User: The target is an SCP2 domain-containing protein from Pseudomonadota: MKLAFASAAWVDEARRVLEDLVSTRGEAGRKFSVCERFTTAPTDVAPSGTAAWHFRIDGKSVTVGAGEIGDADVQITADYRATLPAARLVYTREILAARATQRAAAPPPGIKGDMTKAPPYLVELHNRLALVTV

The starting design is a 92-residue minibinder: SKKETEDKILLPYYLAEQFLNHLSYMINVKGIKDIDELSKKTKEYFDEDYLKKIFEELDIDYDKLSSEDFDLDKLVEEFMEGLENFEKKMKQ

Modelled complex:
């Protein structure tokens, strides 16, 4: 089954994946939170035109919700349509290297905060969601 | 574990992709030619401490971002070499 990117159903699936990853691979004492906003979203995904969701990791626990939070460690804002190809793409070393050498033609996401503190299993979160995202 | 090692390798590749795409966009689409302006705009998008950590992990001189000798193609080559070296260390 395929889920519209950043829809309520997609966020529910992101929650399930995060709960599994964090319970299995989370590290005691490690906290990290992200808030993502995707502008110009289709109205059937987000009636307001902005689809937003967030998660807060605390050790082996995580909370996930729809909407924005103001105090996340990392705040991401991106155009929905510009993001969709990447949201469907399973990341491999080869694909990321190829993308890093390309001349960018679209505006990049706005990323505030220190992504070097991200737990590495967030890459697996992306990849598991990519398999089910339209 | 093996899965953890793979993710630890992929995360720096993802971070490098984000950073290098930002530079490419600023130079090739926005037309920024002044190294001081490029450096300033880059720090508006990324925390300086975050950037320094990436450069250090890949053994790349951070001061290149503010150098009059700045060359995006050369920086991309250094990032790719740095990522390959990092990957080799993680697989030892």
């Amino acid at each position: 089954m395929k889920l519209a990117f950043a829809s309520a159903a997609w966020v529910d699936e992101a929650r399930r994946v995060l709960e599994d990853l964090v319970s299995t691979r989370g590290e005691a004492g490690r906290k990290f939170s992200v808030c993502e906003r995707f502008t110009t979203a289709p109205t059937d995904v987000a009636p307001s035109g902005t689809a937003a969701w967030h998660f807060r990791i605390d050790g082996k626990s995580v909370t996930v919700g729809a909407g924005e939070i103001g105090d996340a460690d990392v705040q991401i804002t991106a155009d929905y349509r510009a993001t969709l190809p990447a949201a469907r793409l399973v990341y491999t070393r080869e694909i990321l290297a190829a993308r890093a050498t390309q001349r960018a033609a679209a505006p990049p996401p706005g990323i505030k905060g220190d992504m070097t503190k991200a737990p590495p299993y967030l890459v697996e979160l992306h990849n598991r969601l990519a398999l089910v995202t339209v | 574990s093996k899965k953890e090692t793979e993710d630890k390798i992929l995360l720096p590749y993802y971070l490098a992709e984000q950073f290098l795409n930002h530079l490419s966009y600023m130079i090739n689409v926005k037309g920024i030619k002044d190294i001081d302006e490029l450096s300033k705009k880059t720090k508006e998008y990324f925390d300086e401490d975050y950037l320094k950590k990436i450069f250090e992990e890949l053994d790349i001189d951070y001061d290149k971002l503010s150098s009059e000798d700045f060359d995006l193609d050369k920086l991309v080559e250094e990032f790719m070499e740095g990522l390959e070296n990092f990957e080799k260390k993680m697989k030892q």

Where do they meet?

Advisor: The binder's first helix runs from target Arg25 and Pro120, past the helix carrying Arg93 and Arg99, to the Ala104–Pro108 loop. Binder helices 2 and 3 meet target Gly110–Thr116, and helix 5 touches target Arg93 and Thr101. All structures and effects here are computed, not measured. Each mutant is made from the reference, the best binder so far.

User: One mutant combines p.Leu10Phe, p.Glu17Arg, p.Tyr25Met and p.Ile54Met. Leu10 touches target Thr92, Arg93 and Val123, Glu17 pairs with Arg99, Tyr25 lines the Ala104–Pro108 loop, and Ile54 grazes Thr116. Does it gain or lose affinity?

Advisor: It loses a great deal of predicted affinity, and no reliable bound arrangement emerges. Arg17 might repel target Arg99, but the swaps cannot be separated.

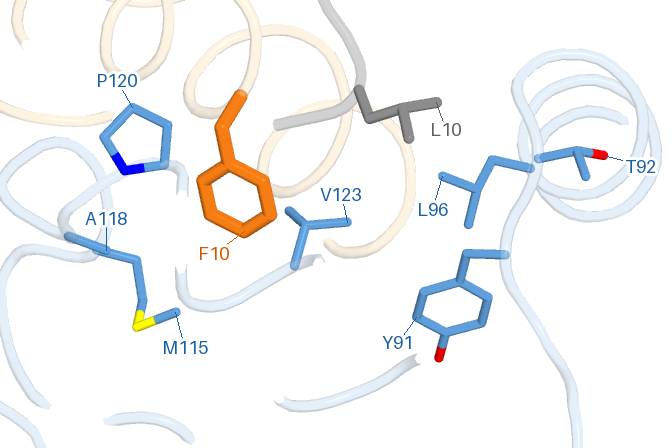
The p.Leu10Phe swap, overlaid on the earlier pose near target Thr92, Leu96 and Val123, with the old side chain gray, the new orange and target residues blue. Each close-up shows one of several predicted models, with close polar atoms joined by dashes; the text counts only contacts that most of the models share.

User: Are p.His22Phe, p.Lys30Leu, p.Thr42Val and p.Glu57Gln together harmful or helpful? Only His22 reaches the target, brushing Pro108.

Advisor: Helpful, by prediction, and this becomes the reference. Phe22 rests against target Pro108, while the other three stay off the interface. Aromatic rings suit proline, a plausible but unisolated cause.

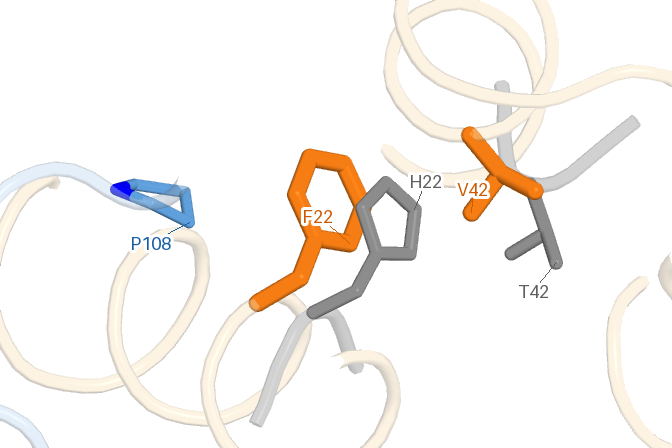
The p.His22Phe and p.Thr42Val swaps, with target Pro108.

User: Should p.Pro12Met be considered a gain-of-binding swap? Pro12 has no lasting target contact.

Advisor: Yes, it gains predicted binding and becomes the reference. Met12 also stays clear of the target, but binder Glu4 now reaches target Arg25 and Pro120. Removing a proline probably regularizes helix 1.

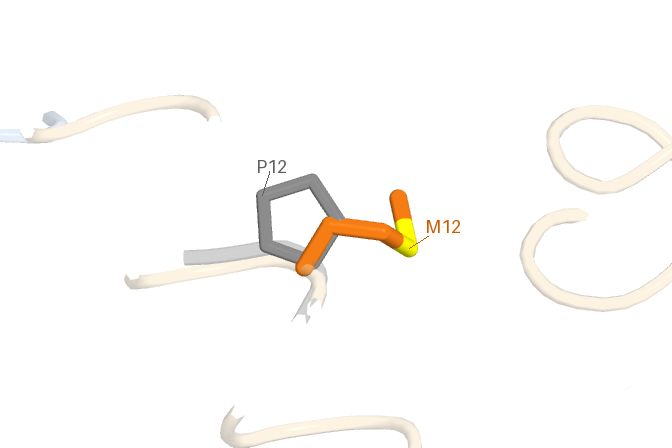
The p.Pro12Met swap, with no target residue close enough to draw.

User: Is p.Glu4Asp a gain-of-affinity swap? Glu4 pairs with target Arg25, touches Pro120 and lies near Glu27.

Advisor: No, predicted affinity is about unchanged. The shorter acid keeps the same contacts.

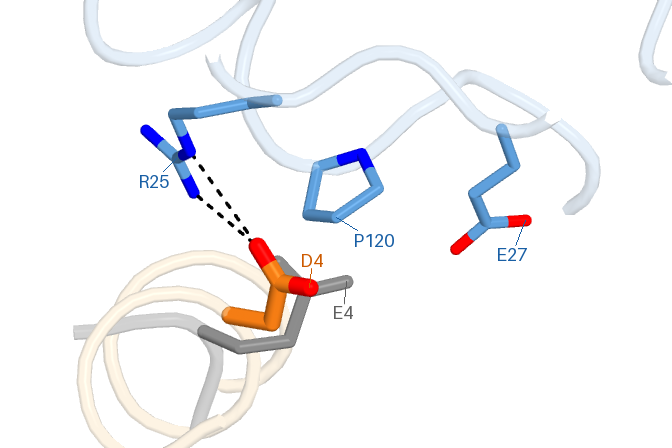
The p.Glu4Asp swap beside target Arg25, Glu27 and Pro120.

User: Do p.Glu4Met, p.Tyr13Gln, p.Glu17Gln and p.Asn28Trp together gain or lose affinity? Glu4 and Glu17 pair with target Arg25 and Arg99, Tyr13 covers Arg93, Leu96 and Ala97, and Asn28 grazes Arg103.

Advisor: Predicted affinity falls sharply. The binder shifts, and of the new residues only Gln17 reaches the target, skimming Arg99. Losing salt bridges and aromatic packing together may unseat helix 1.

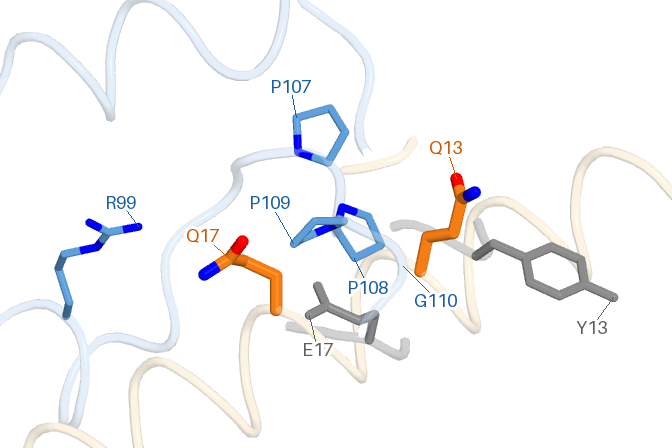
The p.Glu17Gln and p.Tyr13Gln swaps, with the old binder overlaid on the new pose, and target Arg99 and Pro107–Gly110.

User: Is p.Asn28Leu harmful or helpful? Asn28 only brushes target Arg103.

Advisor: Neither; it is modelled as roughly neutral. Leu28 leans on target Arg103, apparently too peripheral a contact to matter.

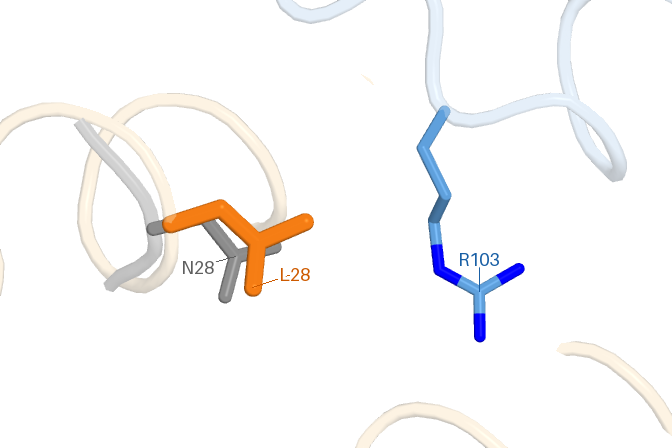
The p.Asn28Leu swap beside target Arg103.

User: Does p.Leu15Asp count as gain-of-binding? Leu15 sits against target Met115 and Thr116.

Advisor: No, predicted binding is about level. Asp15 hardly reaches either, but binder Tyr14 picks up target Met115 and binder Tyr50 picks up target Ile111, perhaps compensating.

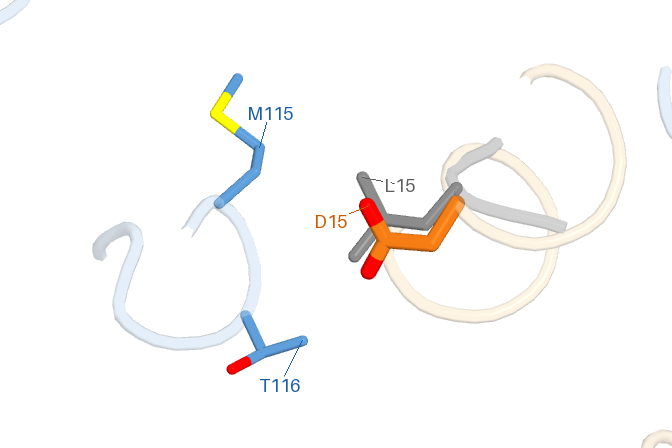
The p.Leu15Asp swap beside target Met115 and Thr116.

User: Does p.Tyr25Ile improve affinity? Tyr25 lies along target Ala105–Pro108.

Advisor: No, it reduces predicted affinity. Ile25 still touches the loop, but binder Tyr45 and Phe46 lose target Pro108 and Ile111, respectively. A broad ring probably seats this proline-rich stretch better than a branched chain.

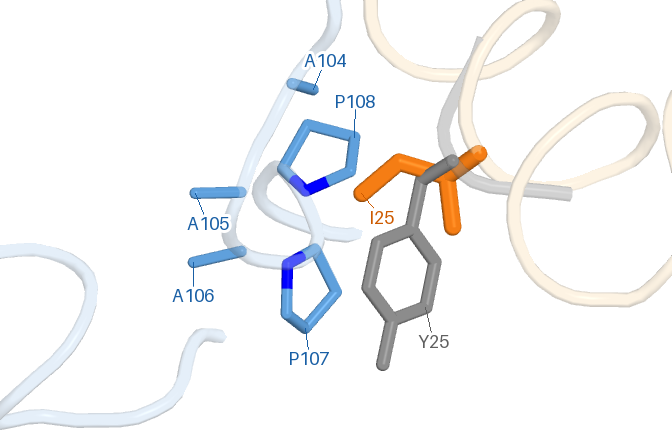
The p.Tyr25Ile swap against target Ala104–Pro108.

User: Tell me whether p.Tyr50Asp gains or loses affinity. Tyr50 covers target Asp114, Met115 and Thr116.

Advisor: Neither, by prediction. Asp50 touches target Gly113 and hydrogen-bonds to the Asp114 backbone, which may offset the lost packing and the nearby like charge.

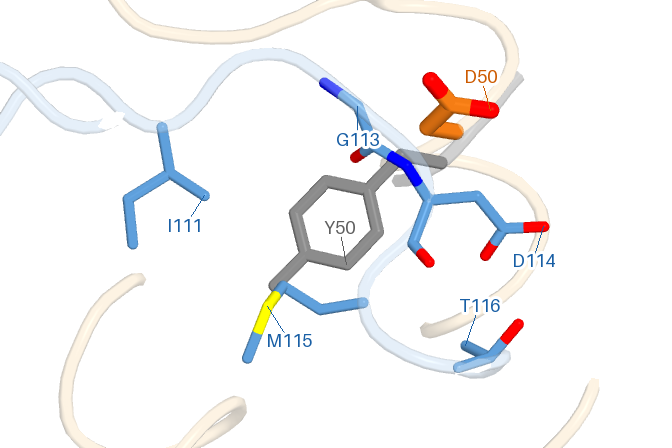
The p.Tyr50Asp swap with target Ile111 and Gly113–Thr116.

User: Do p.Tyr13Val, p.Asn21Val, p.Phe46Lys and p.Asp47Glu together harm or help? Tyr13 covers target Arg93, Leu96 and Ala97, and Asn21 grazes Arg99, Gln102 and Ala104. Phe46 touches target Ile111, and Asp47 holds Lys112 and Gly113.

Advisor: They are predicted to harm. Both valines make only glancing contact and Glu47 disengages, though Lys46 hydrogen-bonds to the target backbone at Ile111 and Gly113. The losses at 13 and 47 are possible causes.

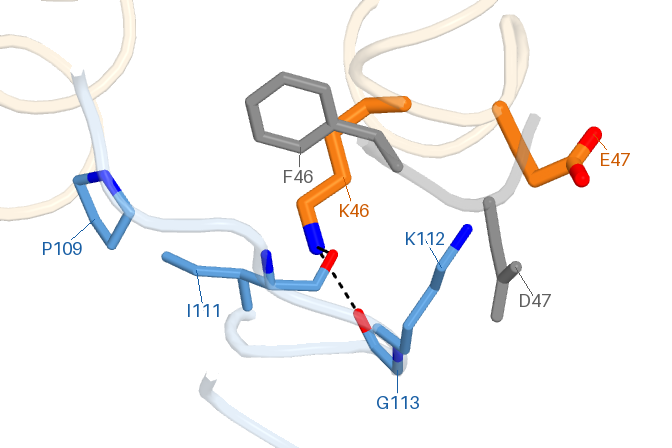
The p.Phe46Lys and p.Asp47Glu swaps near target Ile111–Gly113.

User: Is the mutant with p.Lys3Glu, p.Glu17Asp, p.Met26Gln and p.Asn28Lys gain-of-binding? Lys3 pairs with target Glu124, Glu17 pairs with Arg99, Met26 touches Pro108, and Asn28 grazes Arg103.

Advisor: No, it loses predicted binding. Glu3 pairs with target Arg25, which binder Glu4 lets go, and Asp17 keeps its salt bridge. Gln26 leaves target Pro108, and Lys28 brings positive charge near target Arg103; either could contribute.

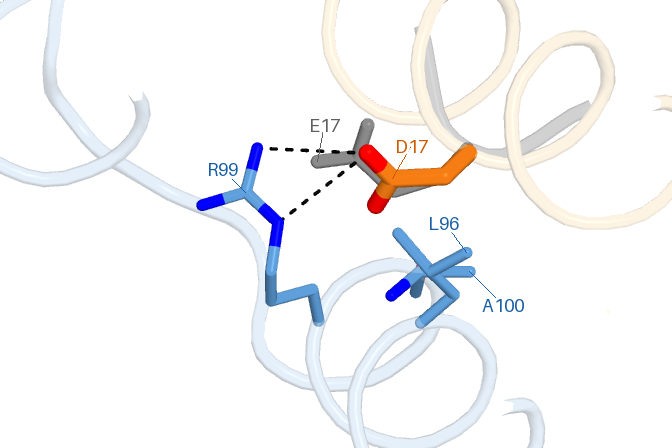
The p.Glu17Asp swap beside target Leu96, Arg99 and Ala100.

User: Does p.Ile54Met alone raise affinity? Ile54 just reaches target Thr116.

Advisor: No, computed affinity hardly moves. Met54 is equally marginal, so it probably does not explain the first mutant's loss by itself.

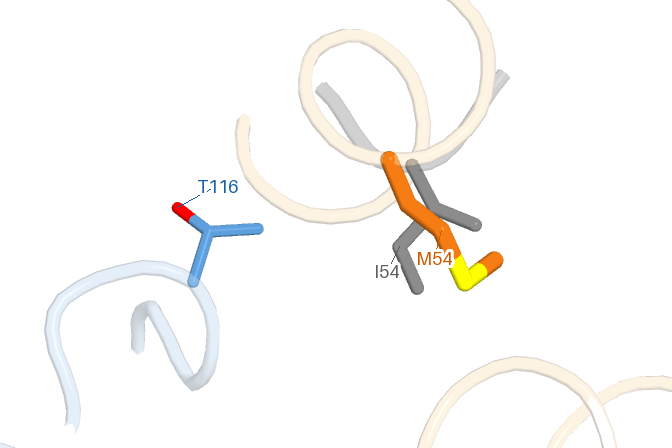
The p.Ile54Met swap near target Thr116.

User: Does p.Lys8Arg gain or lose affinity? Lys8 rests on target Pro120.

Advisor: Neither, as modelled. Arg8 keeps that contact while approaching the like charge of target Arg30. Either long side chain seems adequate.

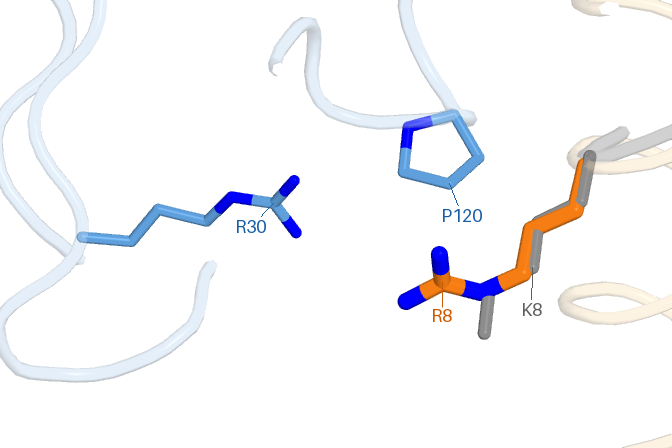
The p.Lys8Arg swap with target Arg30 and Pro120.

User: Is p.Lys3Tyr harmful or helpful? Lys3 pairs with target Glu124 and lies against Arg25.

Advisor: It is predicted to be roughly neutral. Tyr3 touches target Arg25 without repelling it, perhaps balancing the salt bridges lost here and at binder Glu4.

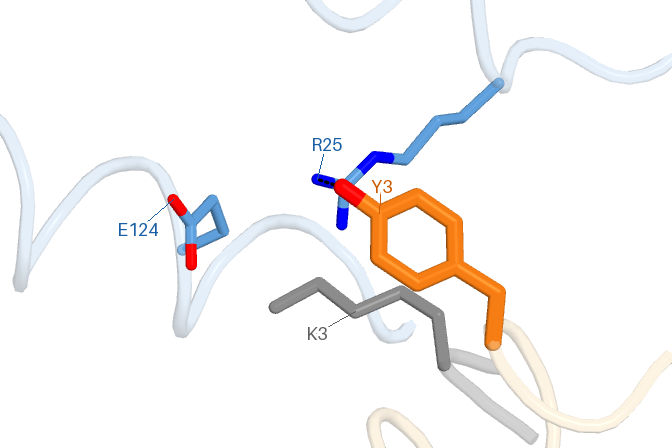
The p.Lys3Tyr swap with target Arg25 and Glu124.

User: Are p.Asp7Glu, p.Leu10Tyr, p.Gln18Ser and p.Ile54Gln together gain-of-binding? Asp7 pairs with target Arg25, Leu10 nestles among Thr92, Arg93, Leu96 and Val123, Gln18 touches Pro109, and Ile54 grazes Thr116.

Advisor: No, predicted binding drops steeply. Glu7 keeps its salt bridge, Ser18 loosens and Gln54 loses contact. Tyr10 adds target Tyr91, but binder Leu11 loses target Val123. Both mutants with a ring at 10 fare much worse, suggesting crowding, though neither isolates it.

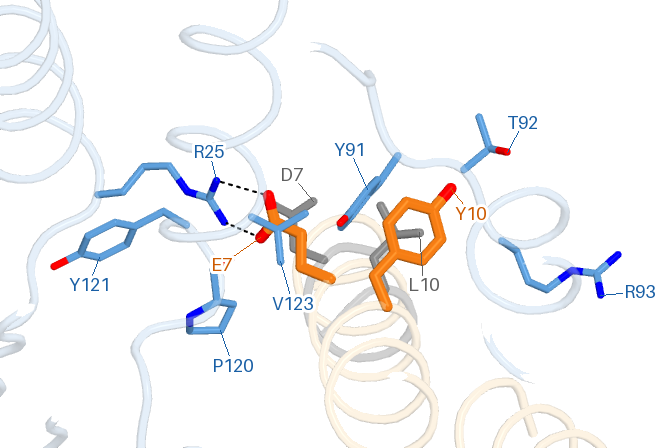
The p.Leu10Tyr and p.Asp7Glu swaps with target Arg25, Tyr91–Arg93, Pro120 and Val123.

User: Is p.Asp7Gln a gain-of-affinity swap? Besides pairing with target Arg25, Asp7 touches Pro120 and sits near Glu124.

Advisor: No, expected affinity is essentially unchanged. Gln7 hydrogen-bonds to both target Arg25 and Glu124. Relief from repulsion may offset the salt bridges lost here and at binder Glu4.

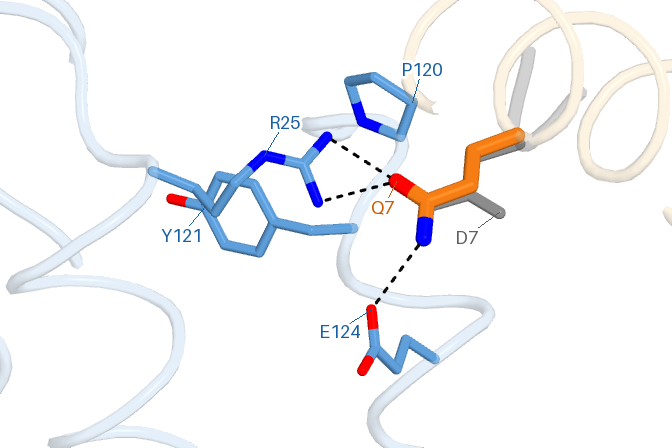
The p.Asp7Gln swap among target Arg25, Pro120, Tyr121 and Glu124.

User: Does p.Tyr45His gain or lose affinity? Tyr45 lies on target Pro108–Gly110 and pairs backbones with Ile111.

Advisor: Neither, in the predictions. His45 hydrogen-bonds to the target's Pro109 backbone and, through its own backbone, to target Lys112, apparently making up for lost packing.

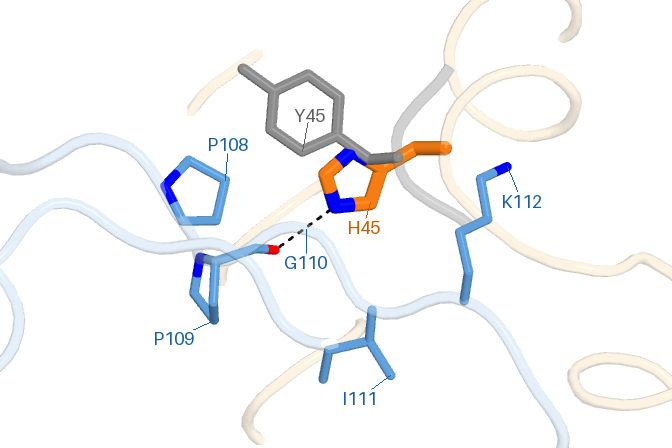
The p.Tyr45His swap along target Pro108–Lys112.

User: Is p.Asp47Ala harmful or helpful? Asp47 forms a salt bridge with target Lys112 and a hydrogen bond to the Gly113 backbone.

Advisor: Harmful, as computed. Ala47 makes neither bond, and binder Lys43 also releases target Lys112. Since Glu47 disengages too, this spot probably needs both aspartate's charge and its short reach.

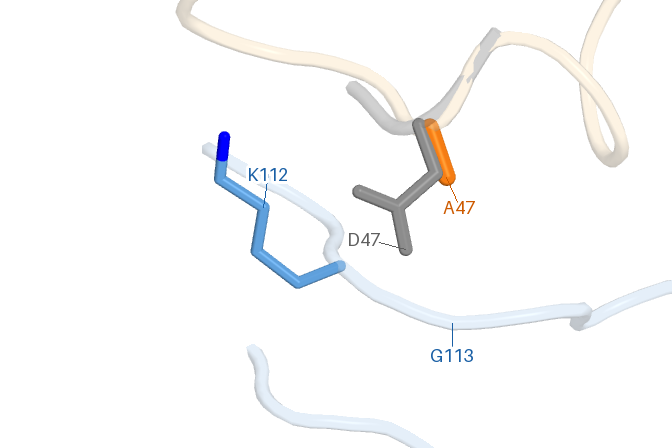
The p.Asp47Ala swap beside target Lys112 and Gly113.

User: Should p.Asp7Trp, p.Tyr13Leu, p.Phe46Tyr and p.Lys53Tyr together be considered gain-of-binding? Asp7 and Lys53 pair with target Arg25 and Asp114, Tyr13 covers Arg93, Leu96 and Ala97, and Phe46 touches Ile111.

Advisor: No, the mutant loses predicted binding. Trp7 spreads over target Arg25 and the Pro120–Glu124 region, but Leu13 loses Ala97, Tyr46 loosens and Tyr53 moves to Thr116. Salt bridges at binder positions 3, 4, 7 and 53 vanish, and the added bulk seemingly cannot compensate.

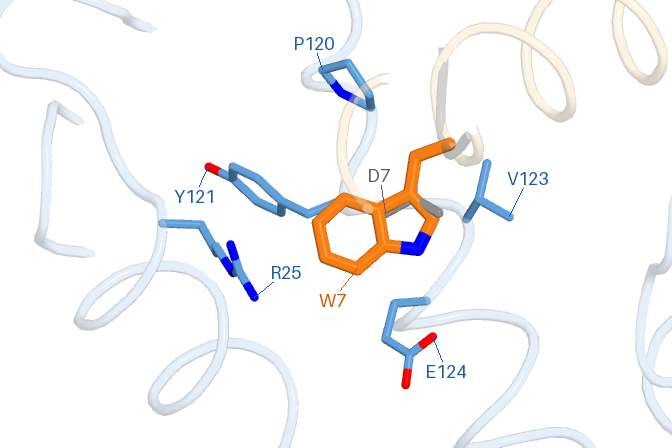
The p.Asp7Trp swap with target Arg25, Pro120, Tyr121, Val123 and Glu124.

User: Which design is best overall?

Advisor: The reference carrying p.Pro12Met, p.His22Phe, p.Lys30Leu, p.Thr42Val and p.Glu57Gln, predicted to bind far better than the start, with a confidently modelled interface: SKKETEDKILLMYYLAEQFLNFLSYMINVLGIKDIDELSKKVKEYFDEDYLKKIFEQLDIDYDKLSSEDFDLDKLVEEFMEGLENFEKKMKQ

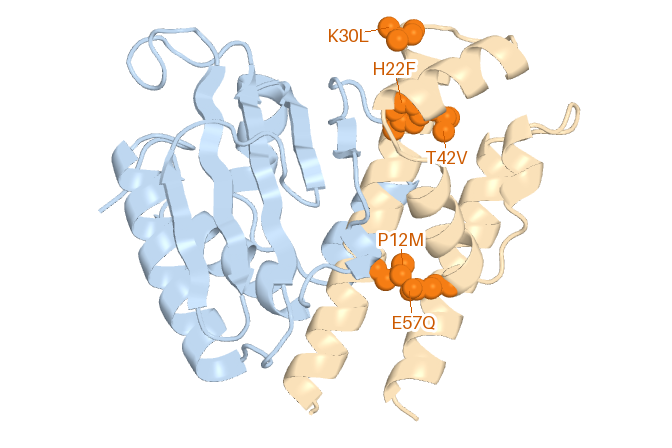
The final complex, with the target pale blue, the binder pale orange and side chains that differ from the start as orange spheres.

User: What does this target want from a binder?

Advisor: The predictions favor a first helix without proline at 12, a broad ring at 25 against the target's Ala105–Pro108 loop, and a short acid at 47 for target Lys112 and Gly113. Single swaps support each.

Combined swaps suggest, less firmly, phenylalanine at 22 and methionine at 26 on target Pro108, leucine at 10 by target Val123, tyrosine at 13 over target Arg93 and Leu96, and an acid at 17 facing target Arg99. Binder positions 3, 4, 7, 8, 15, 28, 45, 50 and 54 each tolerate a swap without predicted gain.

The predictions argue against isoleucine at 25 and alanine at 47 and, more tentatively, against rings at 10, smaller residues at 13, and removing several salt bridges at once.